# Reading mutations in a minibinder against a RimJ/RimL acetyltransferase

The target is a RimJ/RimL family protein N-acetyltransferase from Inhella.

Target sequence: MLTPVPGARLRLHRLSVADAPFALQLLNDPEWLARVGDRGIRTLAEAERFLAEGYWTRYAEPGLGFYGVERLGTPGLVGVCGLAQRDYLPQPDLGFGFLPEGRGQGLALEAAQAVLDHGWRQGLSEVLATVRLDNLASQRVLEALGLQRQRQMLSPSSGQPLWVYRVTASA

Starting binder sequence: MSSSSELAREIRRLLKRLMKIAEEQGIDIEEFVRYAARKFKDDLEEYLRYLKKVLKNLEREAN

Co-folded model of the target and the binder:
């Protein structure tokens, strides 16, 4: 299977340049800017370029890539979830972020579980996640997924202290 | 005298300060040091600017 198998409440879509309006909205959402970061992407053309060339769409790498999250019965993407290999981490890391209408309903947990299961099926044996110290909501999602807090690290890109979480394939 | 020599000295000073803060806070900087050494090996001015930014961010988050 080339994509994650979603839970009962959502679909997971590969992203393409056609999703640039959504990406632009998400990358400029106040929670995203505060908790994930600011890439300076402000125009549709910039969002298109990010989708064409950035790390969200590297689906050719087994288990990797970010997927748009859509609720069944309610059209439109409400967030992203996926795995990416960062040049400063030894293993792929889990990332997710949601627009307001996708928060507080357990969608992050459901999407992230599907993404992890996909990663295991594609041959990954270990996944990391990094999260700001003050991002308690994301920390709770990681802990509910069974990731375990390992240490603090200093983000090479931003200089922010982060928790490092880890999970390995059960089987 | 060479600005490269002065840049290298200031970089070492900032790295020592960063390592001290990281040790006091329990923060692992191994990935950061590896990343920075690789990224800035040919540009000491950029390396210095990067370290100043990182220290500013780290000191802000510690409060």
């Amino acid at each position: 299977m080339l994509t994650p198998v979603p839970g009962a409440r959502l679909r997971l879509h590969r992203l393409s340049v056609a999703d640039a309006p959504f990406a632009l909205q998400l990358l400029n959402d106040p929670e995203w800017l505060a908790r994930v970061g600011d890439r300076g992407i402000r125009t549709l053309a910039e969002a298109e370029r990010f989708l064409a060339e950035g790390y969200w769409t590297r689906y050719a790498e087994p288990g990797l890539g970010f997927y748009g999250v859509e609720r069944l019965g309610t059209p439109g993407l409400v967030g992203v979830c996926g795995l990416a290999q960062r040049d400063y981490l030894p293993q792929p890391d889990l990332g997710f972020g949601f627009l307001p209408e996708g928060r507080g309903q357990g969608l992050a947990l459901e999407a992230a579980q599907a993404v992890l299961d996909h990663g295991w099926r594609q041959g990954l044996s270990e996944v990391l996640a990094t999260v700001r110290l003050d991002n308690l909501a994301s920390q709770r999602v990681l802990e509910a997924l069974g990731l375990q807090r390992q240490r603090q690290m200093l983000s090479p890109s931003s200089g922010q202290p982060l928790w490092v979480y880890r999970v390995t394939a059960s089987a | 005298m060479s600005s490269s020599s002065e840049l290298a000295r200031e970089i070492r000073r900032l790295l020592k300060r960063l390592m001290k803060i990281a040790e006091e806070q329990g923060i692992d900087i191994e990935e950061f040091v590896r990343y920075a050494a690789r990224k800035f090996k040919d540009d000491l001015e950029e390396y210095l600017r990067y370290l100043k930014k990182v220290l500013k961010n780290l000191e802000r988050e510690a409060n």

Every structure and binding effect here is a computational prediction, and none has been measured in a laboratory.

## Design 1

The binder takes L to Y at position 58 and R to S at position 60, both in helix 3. L58 rests on target L154 and P161, while R60 has no lasting contact. Does the binder bind better than the incumbent, here the starting sequence?

Result: No, it is predicted to bind far worse, and no reliable pose emerges. Tyrosine may be too bulky for leucine's place, though the two mutations cannot be separated.

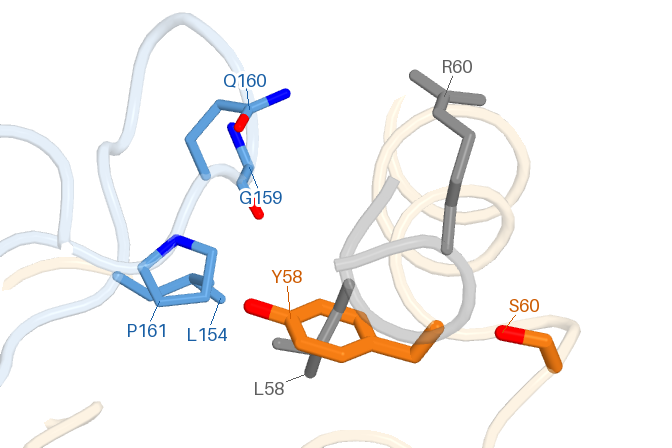
L to Y at 58 and R to S at 60, overlaid on the earlier pose near target L154 and P161, with old side chains gray, new ones orange and target residues blue. Only one of the repeated predictions is pictured each time, with dashes for its possible hydrogen bonds; a bond that most other predictions lack is treated as absent in the text.

## Design 2

The mutation is L to I at position 18, in binder helix 1. L18 makes no consistent contact with the target. Would this variant bind more weakly than the incumbent, or more strongly?

Result: Probably neither; the predictions are roughly equal. I18 only grazes target L154, so exchanging these similar hydrophobic residues seems to matter little. The incumbent stays.

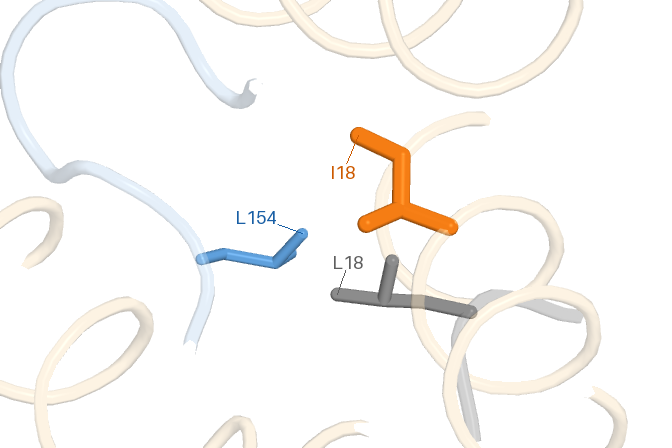
L to I at 18, with target L154.

## Design 3

The binder receives I to M at position 27, F to Y at position 32 and E to D at position 61. I27, in a loop, lies against target Q152, M153, L154 and P161. F32, in helix 2, meets target L154 and P156. E61, in helix 3, forms a salt bridge with target R132 and touches Q160 and P161. Is binding tightened or loosened?

Result: Greatly loosened, by the look of the prediction, which cannot place the binder with confidence. These conservative swaps alter three contact residues at once, and any could be responsible.

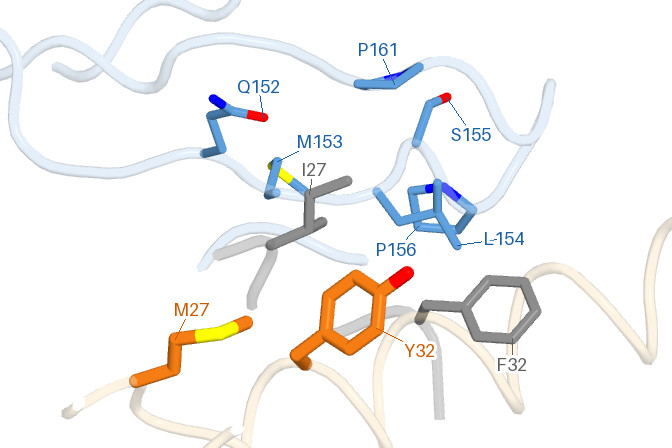
I to M at 27 and F to Y at 32, overlaid on the earlier pose near target M153, L154 and P156.

## Design 4

Take Y to L at position 50, in binder helix 3. Y50 leans on target P156 and hydrogen-bonds to its backbone. In your view, is this a gain or a loss for binding?

Result: A predicted loss, with no dependable pose. Leucine cannot make that hydrogen bond, which may matter with this particular set of surrounding residues.

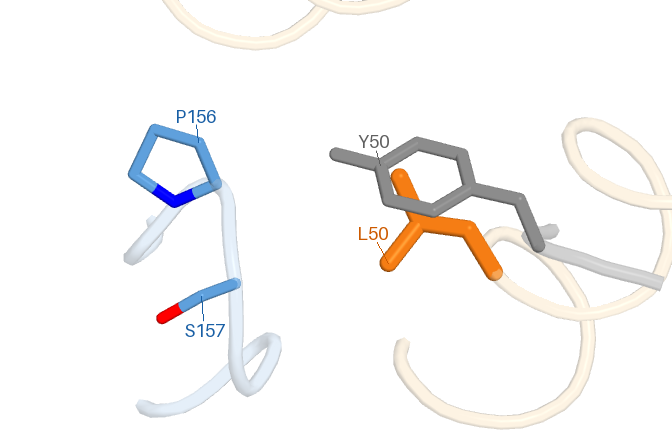
Y to L at 50, with target P156 and S157.

## Design 5

The mutation is E to I at position 31, in binder helix 2. E31 forms a salt bridge with target R151 and touches M153. True or false: relative to the incumbent, this would favor binding.

Result: False; predicted binding is about unchanged, and the incumbent stays. I31 settles against target Y88. Binder F32 gains target G159 and binder Y50 bonds to the backbone of target S157, while binder I27 loses target P161 and binder Y35 loses target D87 and Y88. The salt bridge seems dispensable, perhaps because binder D28 also pairs with that arginine.

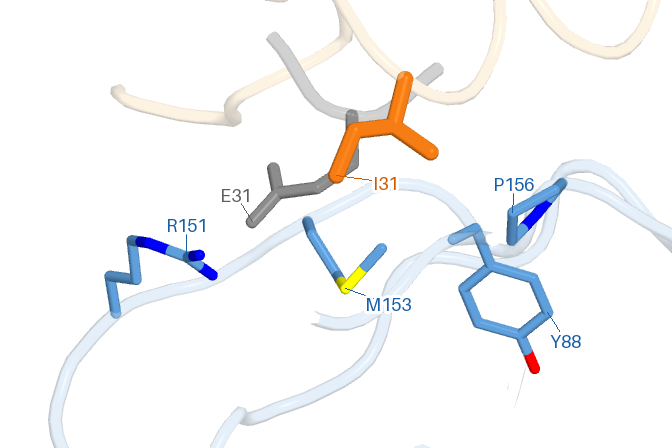
E to I at 31, with target Y88, R151 and M153.

## Design 6

Consider Q to M at position 25, I to V at position 27 and E to D at position 61. Binder Q25 brushes target Q152, I27 covers target Q152 through L154 and P161, and E61 pairs with target R132. Does the binder bind better with these mutations?

Result: No, worse in the prediction, and its placement is uncertain. Valine and aspartate are each a carbon smaller than the residues they replace and may fall short of their partners, but neither is tested alone.

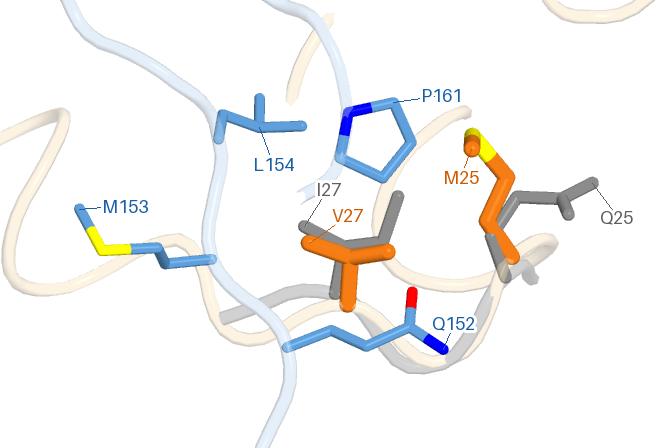
I to V at 27 and Q to M at 25, with target Q152, M153, L154 and P161.

## Design 7

The binder takes D to N at position 28 and L to M at position 58. D28, in the loop, forms a salt bridge with target R151 and backbone-to-backbone hydrogen bonds with Q152 and L154. L58 sits on target L154 and P161. Would binding be weaker than the incumbent's, or stronger?

Result: Weaker, most likely, as predicted, with no trustworthy pose. Asparagine gives up the charge that attracts arginine, a plausible cost, although the more flexible methionine could contribute.

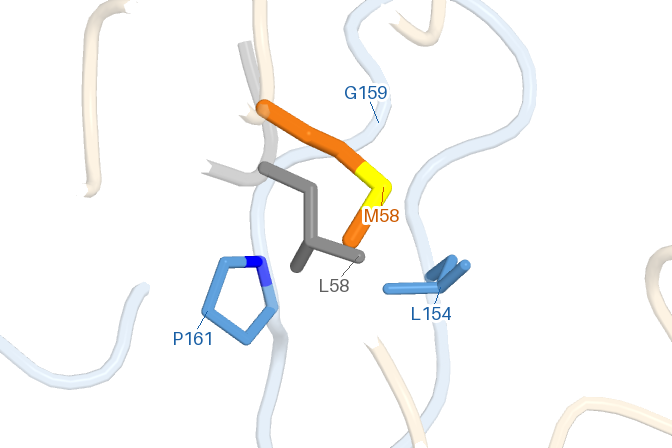
L to M at 58, with target L154, G159 and P161.

## Design 8

The mutations are R to K at position 38, K to R at position 41 and E to M at position 61. Binder R38 skims target D87, and K41 has no regular partner. E61 pairs with target R132 and lies against Q160 and P161. Is binding tightened or loosened?

Result: Tightened, according to the prediction, and this design becomes the incumbent with all three mutations. K38 and R41 make no lasting target contact, while M61 rests on target P161. A nonpolar side chain may suit the proline ring well enough to offset the lost salt bridge, but its share of the gain is not isolated.

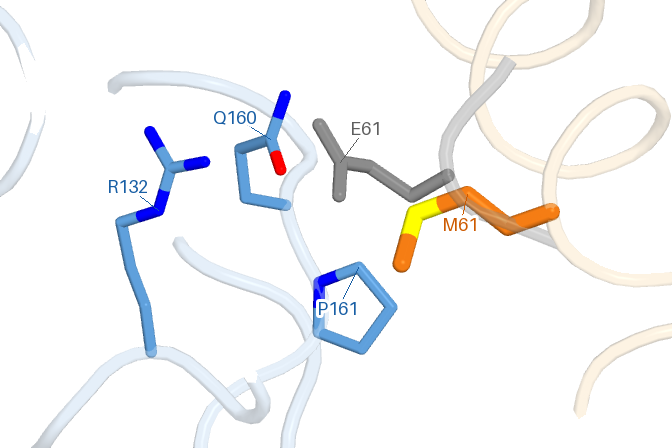
E to M at 61, with target R132, Q160 and P161.

## Design 9

Now take Q to D at position 25, E to L at position 31 and Y to K at position 35. Binder Q25 grazes target Q152. E31 touches target Y88 and M153 and pairs with R151, and Y35, in helix 2, lies on target P156. Would you call this a gain or a loss?

Result: A large predicted loss, without a credible pose. Since isoleucine is tolerated at 31, suspicion leans toward losing the aromatic ring at 35 or adding charge at 25, though neither is proven.

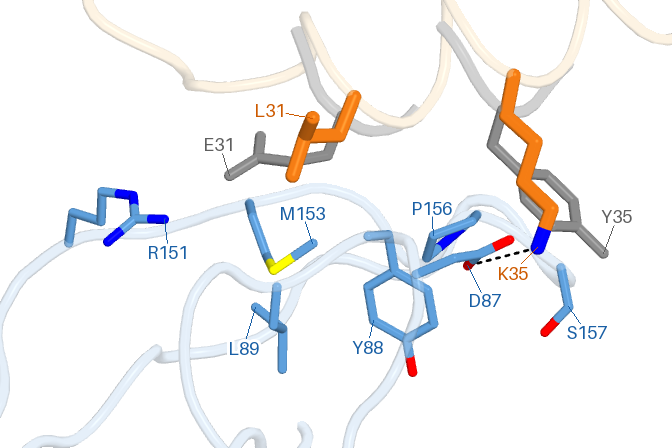
E to L at 31 and Y to K at 35, with target Y88, R151, M153 and P156.

## Design 10

The binder receives D to E at position 28 and E to A at position 31. Both old residues pair with target R151 and touch M153. D28 also bonds to the target backbone at Q152 and L154, and E31 meets target Y88. True or false: these mutations would favor binding.

Result: True, by a wide predicted margin, and both enter the incumbent. E28 keeps the salt bridge and backbone bonds and lies along target R151 and M153. A31 nestles against target Y88 and P156. Binder Y35 gains a hydrogen bond to target D87, while binder I27 loses target P161 and binder Y50 loses its bond to target P156. One longer acid may serve the arginine while alanine lets helix 2 fit closely, but the credit belongs to the pair.

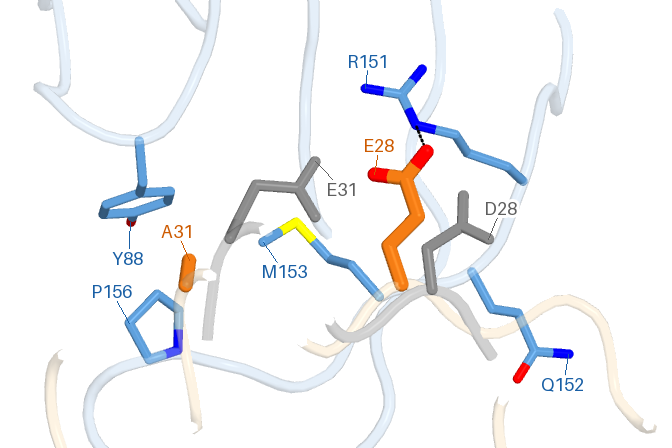
D to E at 28 and E to A at 31, with target Y88, R151, M153 and P156.

## Design 11

The mutation is V to T at position 54, in binder helix 3. V54 rests against target G159. Does the binder bind better with threonine?

Result: No, it is predicted to bind far worse. T54 still meets target G159. Binder Y35 touches target S157, and binder Y50 and N57 gain hydrogen bonds to target P156 and Q160. However, binder A31 leaves target P156 and binder Y35 loses its bond to target D87. Threonine has nearly valine's shape, so the likely problem is a polar hydroxyl in a snug spot.

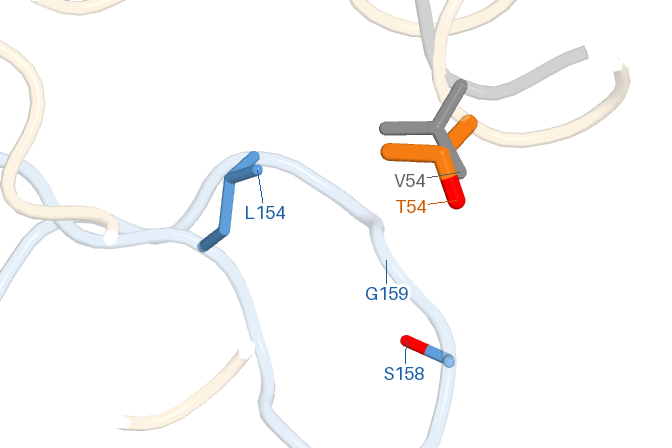
V to T at 54, with target L154, S158 and G159.

## Design 12

Consider N to I at position 57, in binder helix 3. N57 only skirts target Q160 and P161. Would the variant bind more weakly than the incumbent, or more strongly?

Result: Probably neither; predicted binding is about level, so N57 stays. I57 does sit against target P161, but this contact may be too peripheral to help.

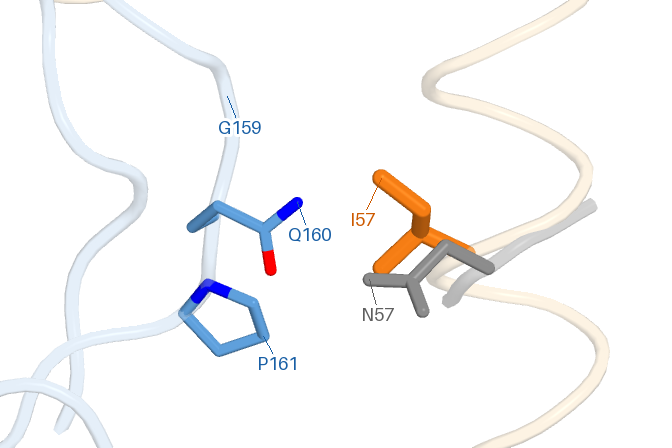
N to I at 57, with target Q160 and P161.

## Design 13

The mutation is A to K at position 31. Binder A31 fits against target Y88 and P156. Is binding tightened or loosened?

Result: Sharply loosened, by the look of the prediction, and no convincing pose remains. Glutamate and isoleucine are accommodated here in earlier designs, so size alone is an incomplete explanation. Lysine's positive charge near target R151 is a likely liability.

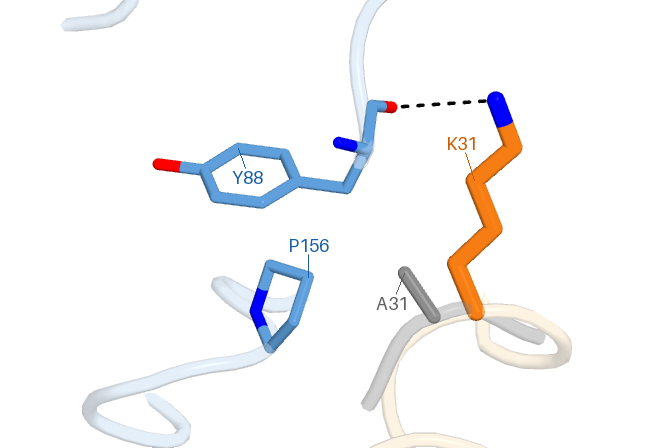
A to K at 31, with target Y88 and P156.

## Design 14

The binder takes I to V at position 27, E to A at position 28 and F to E at position 32. I27 covers target Q152 through L154. E28 pairs with target R151 and bonds to the neighboring target backbone, and F32 meets target L154, S155 and G159. Is this, in your view, a gain or a loss?

Result: A heavy predicted loss, with no reliable placement. The design trims a hydrophobic contact, removes a salt bridge and puts a charge beside target L154. Any of these could hurt.

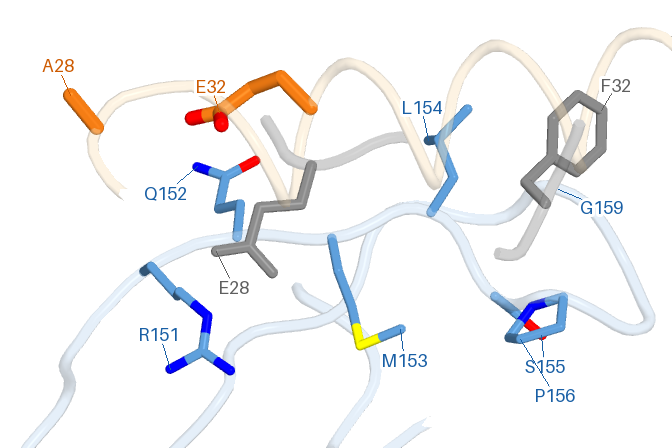
F to E at 32 and E to A at 28, overlaid on the earlier pose near target R151, M153 and L154.

## Design 15

Take E to Y at position 28 alone. Binder E28 lies along target R151 and M153, forms a salt bridge with R151, and bonds backbone to backbone with Q152 and L154. True or false: tyrosine would favor binding.

Result: False; it is predicted to disfavor binding strongly. Y28 preserves the packing and backbone bonds, but the salt bridge disappears and binder A31 loses target P156. This is the clearest suggestion that position 28 needs its negative charge.

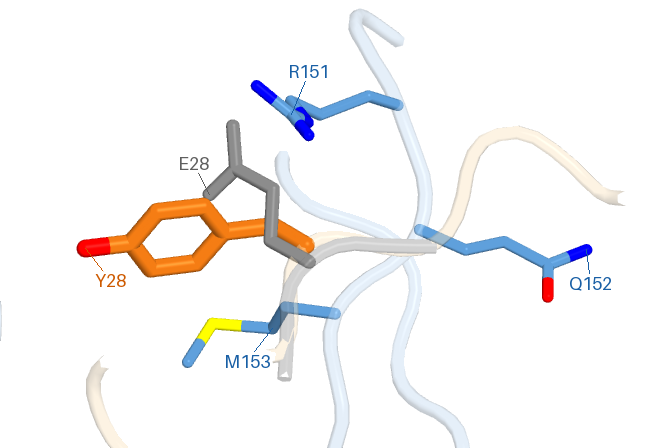
E to Y at 28, with target R151, Q152 and M153.

## Design 16

Here E to Y at position 28 comes with F to Y at position 32. Binder E28 holds target R151, and F32 touches target L154, S155 and G159. Does the binder bind better than the incumbent?

Result: No, far worse in the prediction, and the pose is unresolved. The mutation at 28 is costly by itself, so we learn only that tyrosine at 32 does not rescue it.

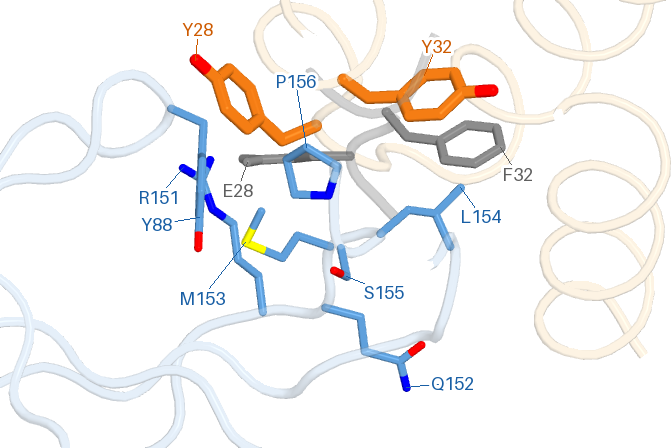
E to Y at 28 and F to Y at 32, with target R151, M153, L154 and P156.

## Design 17

The mutation is Y to L at position 50, made on the present incumbent. Binder Y50 now hydrogen-bonds to the backbone of target S158 and G159. Would the variant bind more weakly, or more strongly?

Result: Stronger, the prediction says, and L50 joins the incumbent. It makes only a glancing contact with target S158, so the contacts do not explain the gain. The same mutation hurts in design 4, where tyrosine engages target P156. Its effect appears to depend on the mutations adopted since.

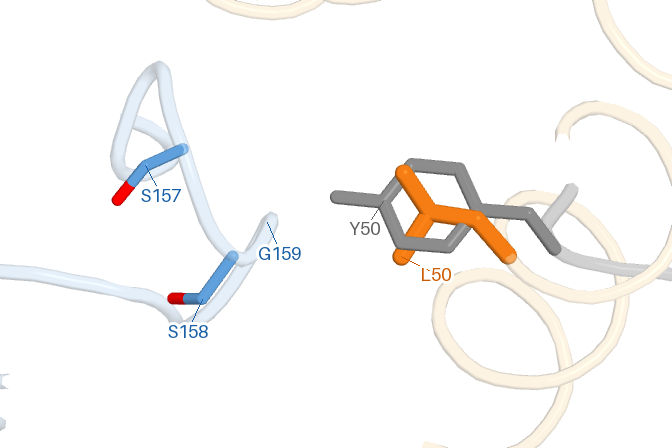
Y to L at 50, with target S157, S158 and G159.

## Design 18

The binder receives Y to Q at position 35, K to R at position 52 and V to T at position 54. Y35 lies on target P156 and S157, K52 has no steady partner, and V54 meets target G159. Is binding tightened or loosened?

Result: Much loosened, as predicted, with no dependable pose. Threonine at 54 is harmful alone in design 11 and may suffice here, though losing the ring at 35 could add to the cost.

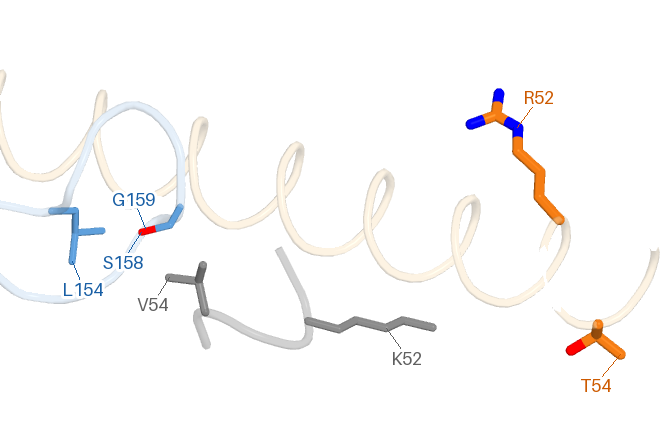
V to T at 54 and K to R at 52, overlaid on the earlier pose near target L154, S158 and G159.

## What this target wants

The best overall is design 17, which has a confidently modelled interface and is predicted to bind far better than the start. It carries E28, A31, K38, R41, L50 and M61.

Final binder sequence: MSSSSELAREIRRLLKRLMKIAEEQGIEIEAFVRYAAKKFRDDLEEYLRLLKKVLKNLERMAN

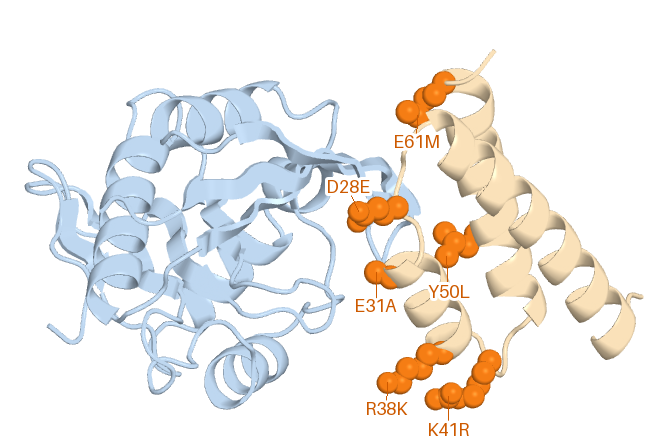
The final complex, with the target pale blue, the binder pale orange and side chains that differ from the start as orange spheres.

The predictions favor a binder that grips the target from R151 to P161. Binder position 28 anchors it, with backbone hydrogen bonds to target Q152 and L154 and an acidic side chain for R151. The favored pairing is glutamate there with a small alanine at 31, against target Y88 and P156.

Most of the rest is hydrophobic. Binder I27, I29, F32 and L58 gather around target L154, binder F32 and Y35 bring aromatic rings to target P156, binder V54 meets target G159, and binder M61 covers target P161. Support for keeping 27, 32, 35 and 58 comes from their contacts and from combined mutations, and 29 is untested. Leucine at 50 is favored only in the later background.

The predictions argue against removing the charge at 28, placing lysine at 31 or making 54 polar, and they show no clear reward for isoleucine at the fringe positions 18 and 57.